Mutational analysis of a minibinder against a pyridoxamine 5'-phosphate oxidase N-terminal domain-containing protein

The target was a pyridoxamine 5'-phosphate oxidase N-terminal domain-containing protein.

Target sequence: MSDIDAIRRATYISLTTYRKDGTPVATPVWQVPRADGAVLVVTPADSWKVKRIRNNDSVTVAVCTVRGRTAPDAAVLPGTARLLDEAGTADAQKLLGKKYVTSRIGNGFLKILRVRKKPNIGIEITL

Starting binder sequence: QSIVERFERLYNRKVREFEREKSPRNRERIKNELFTALERLARSGDSLLVRIVYQIRKKDLLDIVYSSQP

This is the structural model for those sequences.
């Protein structure tokens, strides 16, 4: 299995973005693969990783646990990140829902579990 | 009270504590407590409700914890 295939099959990836001074900041995120080969992430639009990508679109990704732990031999792949517009973000959110919500769910019950919502933005990663 | 209701109360309380906490060391502790609580929920049963809440709260936790990391 190729390193790109491992990333695209992962539930979580460690997404590294960079401060202006070059300092790496790694955060675990859910990924969803898109059919054209891209890897998509949906994150709060006001997050620091989004600000960092606006300044520097170079990123790295590695398979990780939900807590962000990577195996010592995990491949670290370079990529380019692009912030998606509203339509692209909506598409990424739809794909994320399909990948991670696999059960039948009553709409009324989900309203009870609603958490505070902040605007989200999609990140398209080309590896 | 159901397992999910008890978890939701604990989760919401810990998230508020995390959002108020300024110490990096204490934020890390609360983050670990939240992940531990999620793991306990996942082990408590395999009901549809538990799985749904687990998936929803995992994504929510990642967004909360890592949106504020400068």
């Amino acid at each position: 299995m190729s390193d790109i295939d491992a990333i695209r099959r992962a539930t979580y990836i460690s997404l590294t973005t960079y401060r202006k001074d070059g300092t790496p900041v790694a955060t675990p995120v859910w990924q969803v693969p898109r059919a054209d080969g891209a890897v998509l992430v949906v994150t709060p639009a006001d997050s620091w990783k989004v600000k960092r990508i606006r300044n520097n679109d170079s990123v790295t990704v590695a398979v990780c646990t939900v807590r962000g732990r990577t195996a010592p031999d995990a491949a670290v792949l370079p990529g380019t990140a692009r912030l998606l517009d509203e339509a692209g973000t909506a598409d990424a959110q739809k794909l994320l829902g399909k990948k991670y919500v696999t059960s039948r769910i009553g709409n009324g019950f989900l309203k009870i579990l609603r958490v505070r919502k902040k605007p989200n933005i999609g990140i398209e990663i080309t590896l | 009270q159901s397992i999910v209701e008890r978890f939701e109360r604990l989760y919401n309380r810990k998230v508020r504590e995390f959002e108020r906490e300024k110490s990096p060391r204490n934020r890390e502790r609360i983050k670990n407590e939240l992940f531990t609580a999620l793991e306990r929920l996942a082990r408590s049963g395999d009901s549809l409700l538990v799985r749904i809440v687990y998936q929803i709260r995992k994504k929510d936790l990642l967004d909360i914890v890592y949106s504020s990391q400068p």

All structures and effects on binding were computed rather than measured.

Within the binder, E19M+L48V left the predicted affinity about unchanged. Methionine removed the salt bridge between Glu19 in helix 1 and target Arg116, suggesting that this pair was dispensable here. Position 48 in helix 3 made no steady contact as either residue. The starting design remained the incumbent.

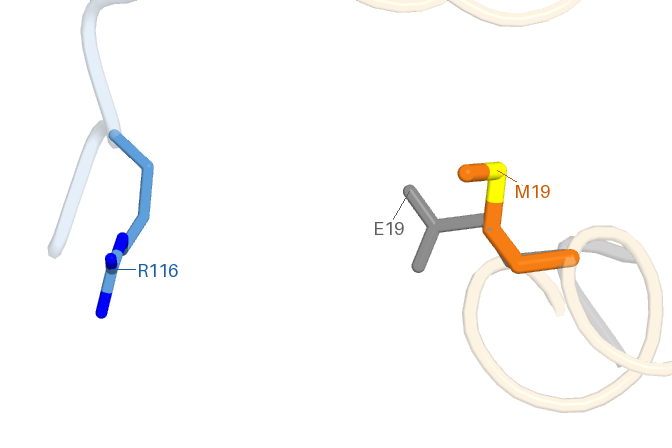
E19M is shown near target Arg116, with the old side chain gray, the new one orange and the target residue blue. Each close-up shows one of several predicted models, with close polar atoms joined by dashes; the description keeps to bonds found in a majority of the models.

The predicted consequence of E19T+L48G+L62V+D63E was weaker binding. In helix 3, Leu62 had rested against target Tyr12, Pro28 and Val66, and Asp63 against target Pro44. A shorter valine or longer glutamate may have spoiled that fit, but the mutant could not be placed reliably, leaving the cause open.

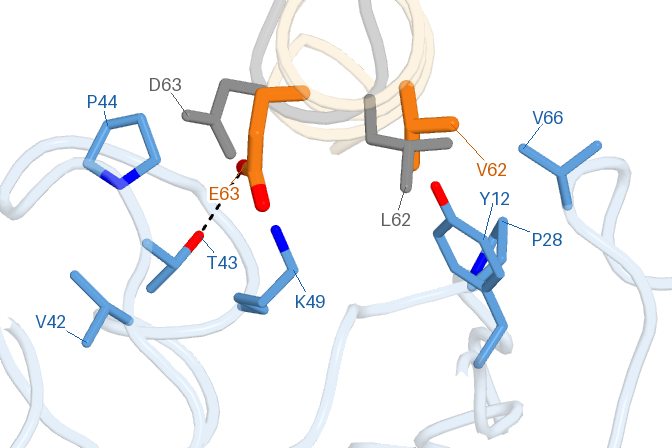
L62V and D63E are shown with target Tyr12, Pro28, Pro44 and Val66.

The I52L+Q55T mutant was predicted to perform on par with the incumbent. In helix 3, Ile52 had only grazed target Leu110, whereas Leu52 lay against target Ile105 and Phe109. Thr55 firmed up a marginal contact with target Trp30, and binder Leu48 reached target Ile105. The added packing brought no evident benefit, and the mutations were not kept.

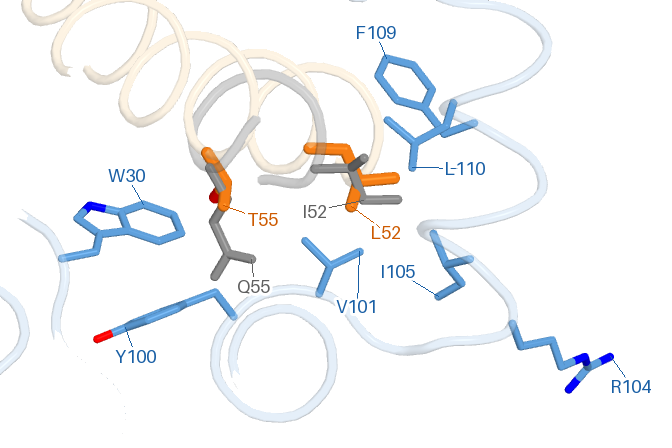
I52L and Q55T are shown with target Trp30, Ile105, Phe109 and Leu110.

For V15A+S67Y, the computed strength of binding shrank. Val15 in helix 1 had only brushed target Arg116, while Ser67 in the binder's tail had nestled against target Pro44 and Ser47 and shared a backbone hydrogen bond with target Trp48. No reliable complex emerged, perhaps because tyrosine was too bulky for so close an approach.

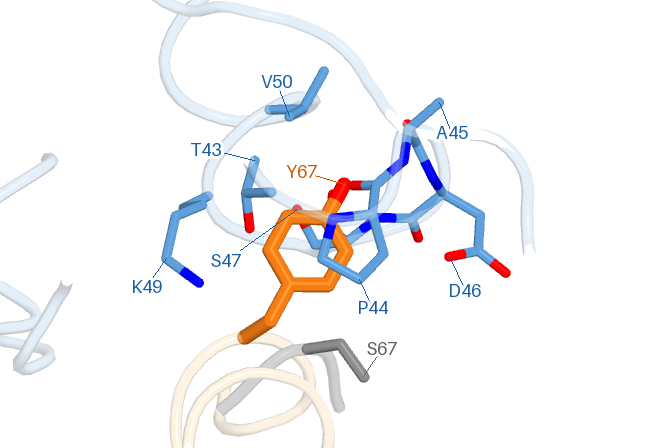
S67Y is overlaid on the incumbent's pose beside target Pro44, Ser47 and Lys49.

Following T36D+D60E, the binder was predicted to bind more strongly. Asp36 in helix 2 turned a glancing contact with target Arg67 into a salt bridge. In helix 3, where Asp60 had made no steady contact, the longer Glu60 lay against target Arg116 and hydrogen-bonded to its backbone. Binder Arg57 also engaged target Leu113 and binder Ile56 reached target Ile105, although binder Lys59 lost its hydrogen bond to target Val42. Either mutation could have supplied the gain, and this mutant became the incumbent.

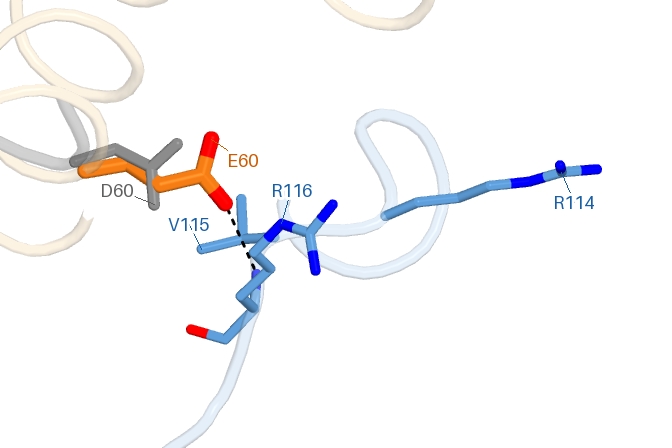
D60E is shown with target Arg114, Val115 and Arg116.

With E8D+F35L, the binder ended up binding worse in the prediction. Position 8 in helix 1 stayed at the fringe of target Leu113. Phe35 in helix 2 had covered target Val66 and Arg67, but leucine kept only the arginine contact, and binder Leu62 parted from target Trp30. Reduced nonpolar coverage may have outweighed the return of binder Lys59's hydrogen bond.

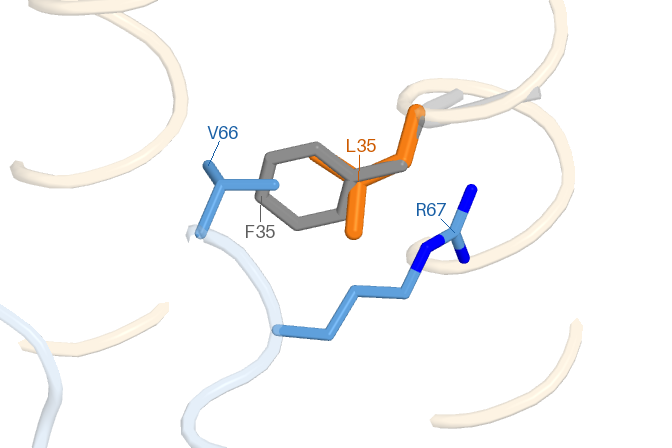
F35L is shown with target Val66 and Arg67.

The L49Y+E60Q+Y66R+S67W change greatly decreased the predicted affinity, and no dependable binding geometry was found. In helix 3, Leu49 had contacted target Phe109, Glu60 target Arg116, and Tyr66 target Thr27 and Pro28. Removing an acid and adding an arginine probably suited this basic surface poorly, and tail position 67 again received a large ring.

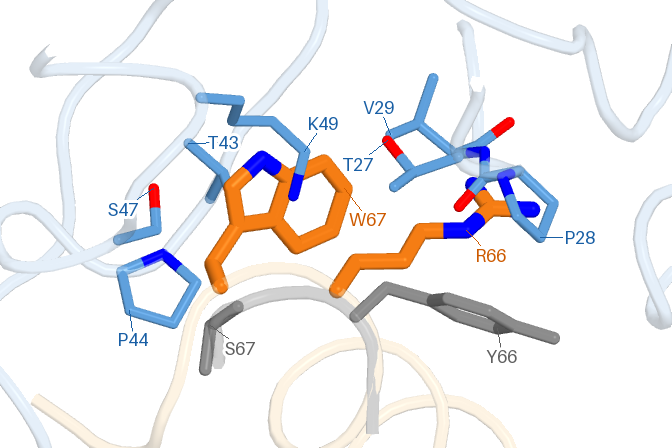
Y66R and S67W are overlaid on the incumbent's pose beside target Thr27, Pro28, Pro44 and Ser47.

The computed effect of E8V+D36Q was much poorer binding, with no well-defined complex. Binder Glu8 had scarcely met target Leu113, whereas binder Asp36 had paired with target Arg67. Neutral glutamine cannot form that salt bridge, making its loss a plausible cause, although the mutations were not separated.

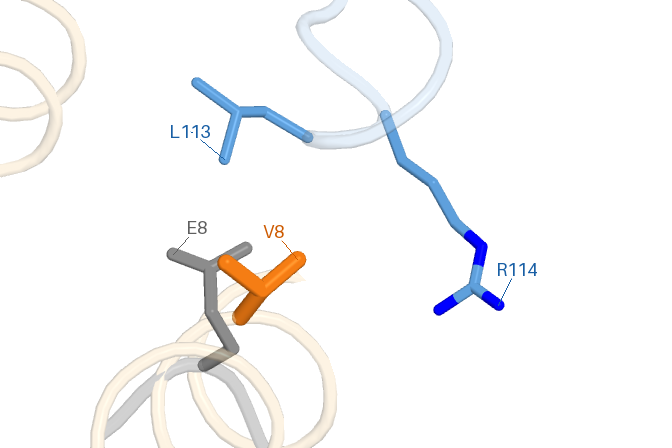
E8V is shown with target Leu113 and Arg114.

Against the target, D36V+D63K was predicted to perform far worse than the incumbent, and its placement was uncertain. Valine removed the helix 2 charge facing target Arg67, and lysine reversed the helix 3 charge beside target Pro44. Both may have reduced attraction to the basic site.

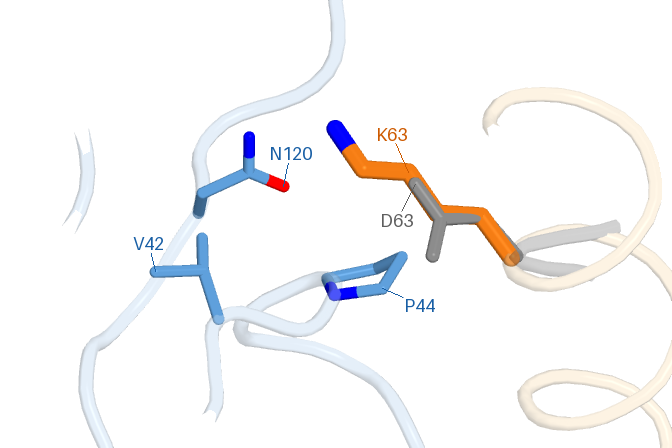
D63K is overlaid on the incumbent's pose beside target Val42, Pro44 and Asn120.

For E19Q+K59S+D63K+P70T, the modelled strength of binding fell sharply. Binder Lys59 had lain on target Trp30, and the terminal Pro70 on target Trp48. The mutant replaced both, neutralized binder Glu19 and repeated the charge reversal at position 63. Its contacts could not be established, but the recurrence cast suspicion on D63K.

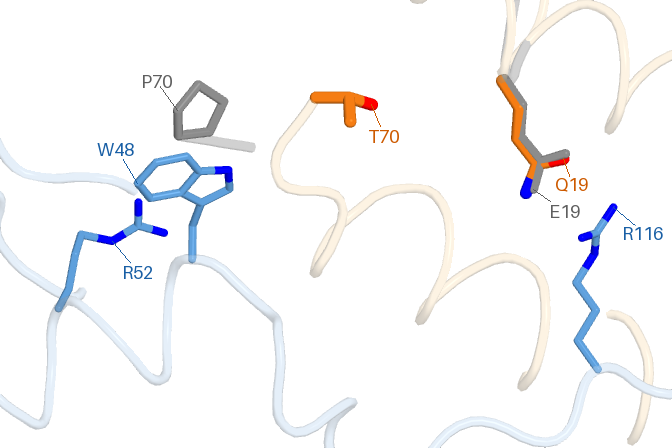
E19Q and P70T are overlaid on the incumbent's pose beside target Trp48, Arg52 and Arg116.

Following L49F+R57M+Y66W+Q69E, the binder was expected to bind more weakly. Phe49 still met target Phe109, and Trp66 still met target Thr27 and Pro28 but lacked tyrosine's hydrogen bond to the target Arg67 backbone. In helix 3, Met57 exchanged arginine's packing and hydrogen bond at target Leu113 for contact with target Val115. Binder Glu60 lost its hydrogen bond too, and Glu69 in the tail left target Val25. The lost bonds to the target backbone offered one explanation.

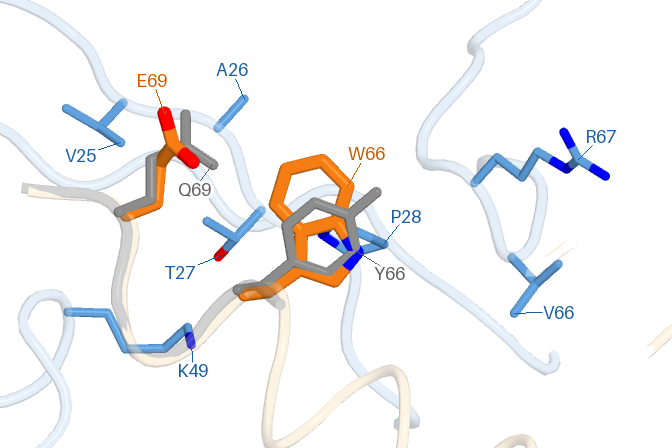
Y66W and Q69E are shown with target Val25, Thr27, Pro28 and Arg67.

As for E39S+L49K, predicted binding ended up worse. Ser39 in helix 2 gave up glutamate's salt bridge to target Arg67, and Lys49 only skimmed target Phe109, where leucine had packed. Losing an ion pair and placing a charge beside a nonpolar patch could each have contributed.

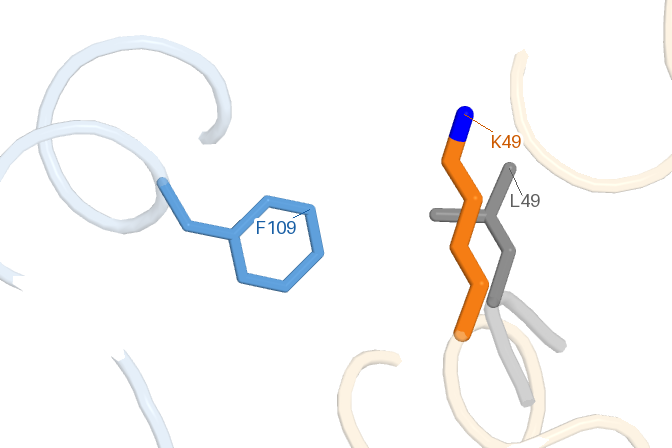
L49K is shown with target Phe109.

Within the binder, D63V+Y66H lowered the computed affinity substantially and left no credible complex. Valine put a branched, uncharged side chain beside target Pro44. Histidine offered target Thr27 and Pro28 a smaller ring, probably without the reach for tyrosine's hydrogen bond to target Arg67.

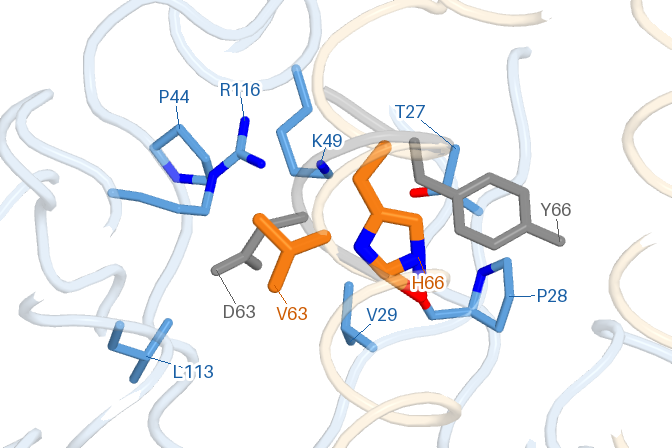
D63V and Y66H are shown with target Thr27, Pro28, Pro44 and Lys49.

The predicted result of I56V+K59R+S68D+P70D was improved binding. In helix 3, Val56 kept target Leu110 and Leu113 but released Ile105, Phe109 and Val115, while Arg59 stayed on target Trp30. In the tail, Asp68 remained peripheral, and Asp70 preserved proline's contact with target Trp48 and backbone hydrogen bond to target Arg19. These contacts did not explain the gain, though a more acidic tail may have complemented nearby basic residues. All four mutations were carried forward.

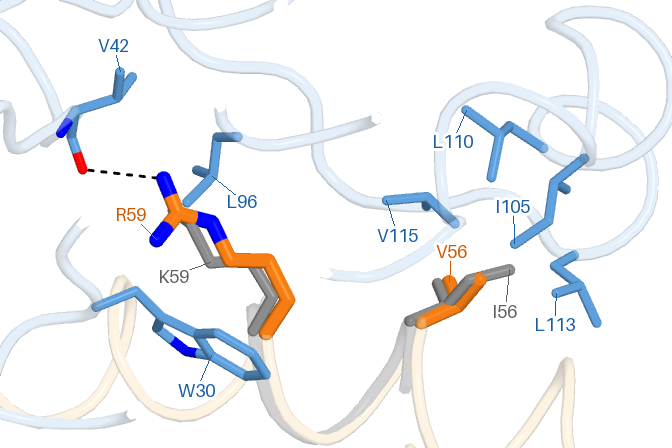
I56V and K59R are shown with target Trp30, Ile105, Leu110, Leu113 and Val115.

The F35Y+E60D mutant was predicted to fare far worse than the incumbent. Tyr35 retained the packing on target Val66 and Arg67 and added a hydrogen bond to the Val66 backbone. The shorter Asp60, however, lost its hydrogen bond to target Arg116 and hardly reached that residue. Binder Tyr66 also lost its bond to target Arg67, and binder Gln69 left target Thr27. Length at position 60 probably mattered, although a cost from Tyr35 could not be excluded.

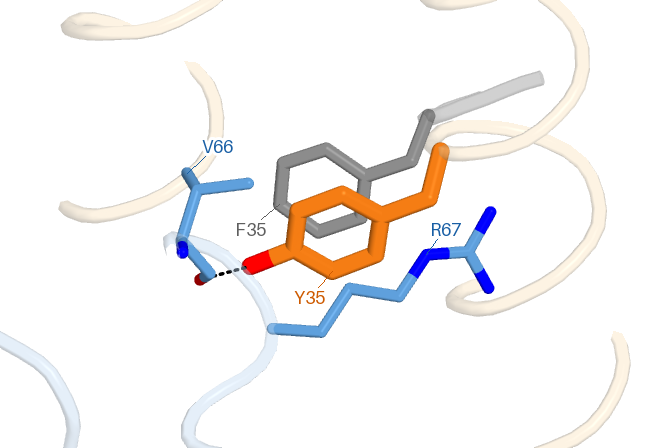
F35Y is shown with target Val66 and Arg67.

For E8F+E19Y, the predicted strength of binding declined. Neither new ring in helix 1 found much to rest on: Phe8 grazed target Leu113, and Tyr19 traded the salt bridge to target Arg116 for a faint contact with target Lys118. Since losing that bridge had been tolerated with Met19, the cost may have been indirect, as binder Val56 left target Leu113 and binder Glu60 lost its hydrogen bond.

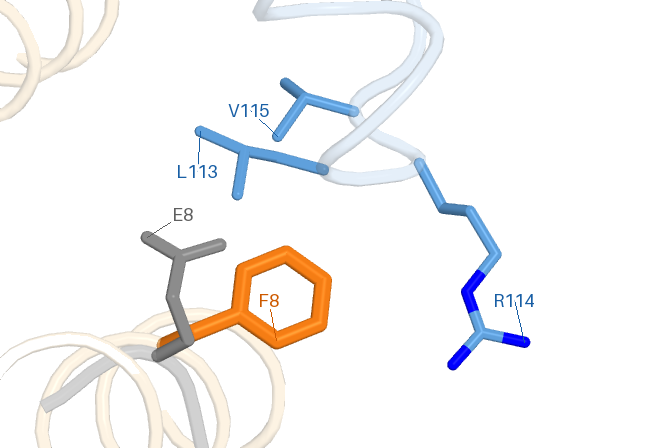
E8F is shown with target Leu113, Arg114 and Val115.

After V15E+K58L+R59Y+Q69Y, modelled binding was much weaker. Leu58 in helix 3 replaced a hydrogen bond to target Tyr12 with packing and left target Trp30. Tyr59 added target Leu96, and Tyr69 kept glutamine's contacts. Glu15 made no steady contact, binder Glu19 lost its salt bridge, and binder Leu49 and Ile52 both left target Phe109, suggesting that the helices sat less well overall.

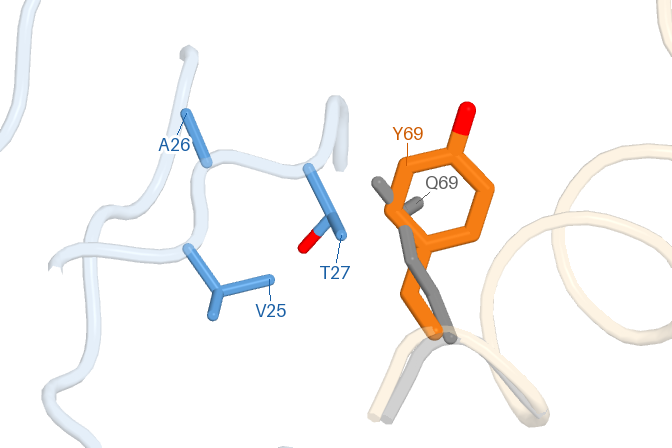
Q69Y is shown with target Val25, Ala26 and Thr27.

With K58A+Q69E, the binder ended up with better predicted binding. Ala58 gave up the hydrogen bond to target Tyr12 and most contact with target Trp30 and Val66. Glu69 left target Val25 but kept Thr27 and its backbone hydrogen bond to target Arg52. Binder Gln55 gained a hydrogen bond to the target Val101 backbone, while binder Leu62 and Tyr66 lost contacts with target Trp30 and Arg67, respectively. A more negative charge may explain what the contacts did not, though Q69E had also appeared in a poorer mutant. This mutant became the incumbent.

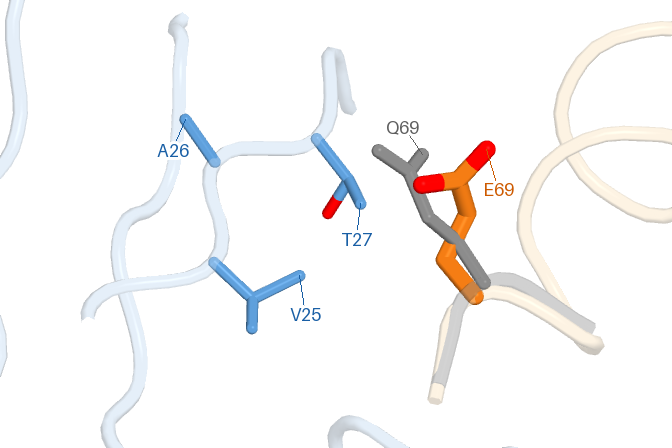
Q69E is shown with target Val25, Ala26 and Thr27.

The D36Y+E69I change decreased the predicted affinity. Tyr36 reduced the salt bridge with target Arg67 to a passing contact. Ile69 kept the backbone bond to target Arg52 but left target Thr27, and binder Tyr66 lost its backbone bond to target Lys49. Removing two acids probably weakened charge complementarity, and the incumbent was retained.

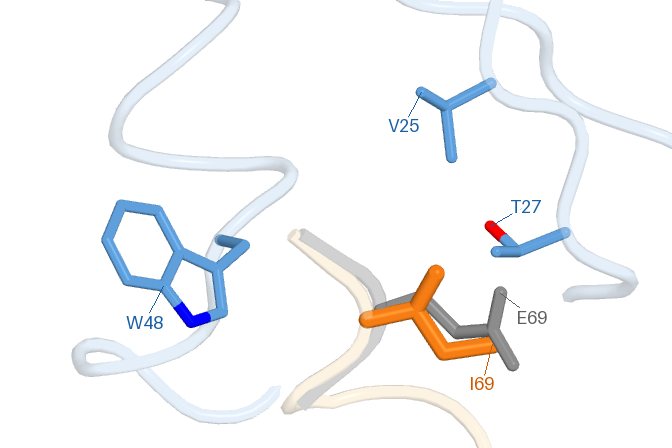
E69I is shown with target Val25, Thr27 and Trp48.

The best design carried T36D+I56V+K58A+K59R+D60E+S68D+Q69E+P70D. It was predicted to bind far better than the starting design, through a confidently modelled interface.

Final binder sequence: QSIVERFERLYNRKVREFEREKSPRNRERIKNELFDALERLARSGDSLLVRIVYQVRARELLDIVYSDED

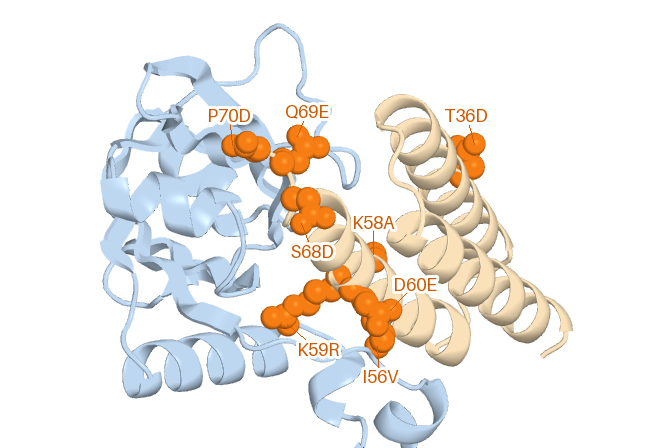
The final complex is shown with the target pale blue, the binder pale orange and side chains differing from the start as orange spheres.

Overall, the predictions favored acidic side chains facing this target's arginines, although mutations always came in groups and individual roles remained inferences. Binder Asp36 and Glu39 paired with target Arg67, and binder Glu60 reached the target Arg116 backbone where aspartate fell short. The binder's tail was favored with acids at positions 68 to 70, its backbone bonding to target Arg19, Trp48 and Arg52.

The favored packing placed binder Phe35 on target Val66 and Arg67, and the aliphatic Leu49, Ile52 and Val56 along the nonpolar patch around target Phe109 and Leu113. Binder Leu62 and Tyr66 flanked target Pro28, binder Gln55 and Arg59 lay on target Trp30, and binder Arg57 hydrogen-bonded to the target Leu113 backbone. The salt bridge from binder Glu19 and the hydrogen bond from binder Lys58 appeared dispensable.

The predictions disfavored mutants that removed the acids at binder positions 36 or 39, shortened or neutralized Glu60, replaced Phe35, Asp63 or Tyr66, or put a large ring in place of Ser67. Additional contacts alone did not reliably improve predicted binding.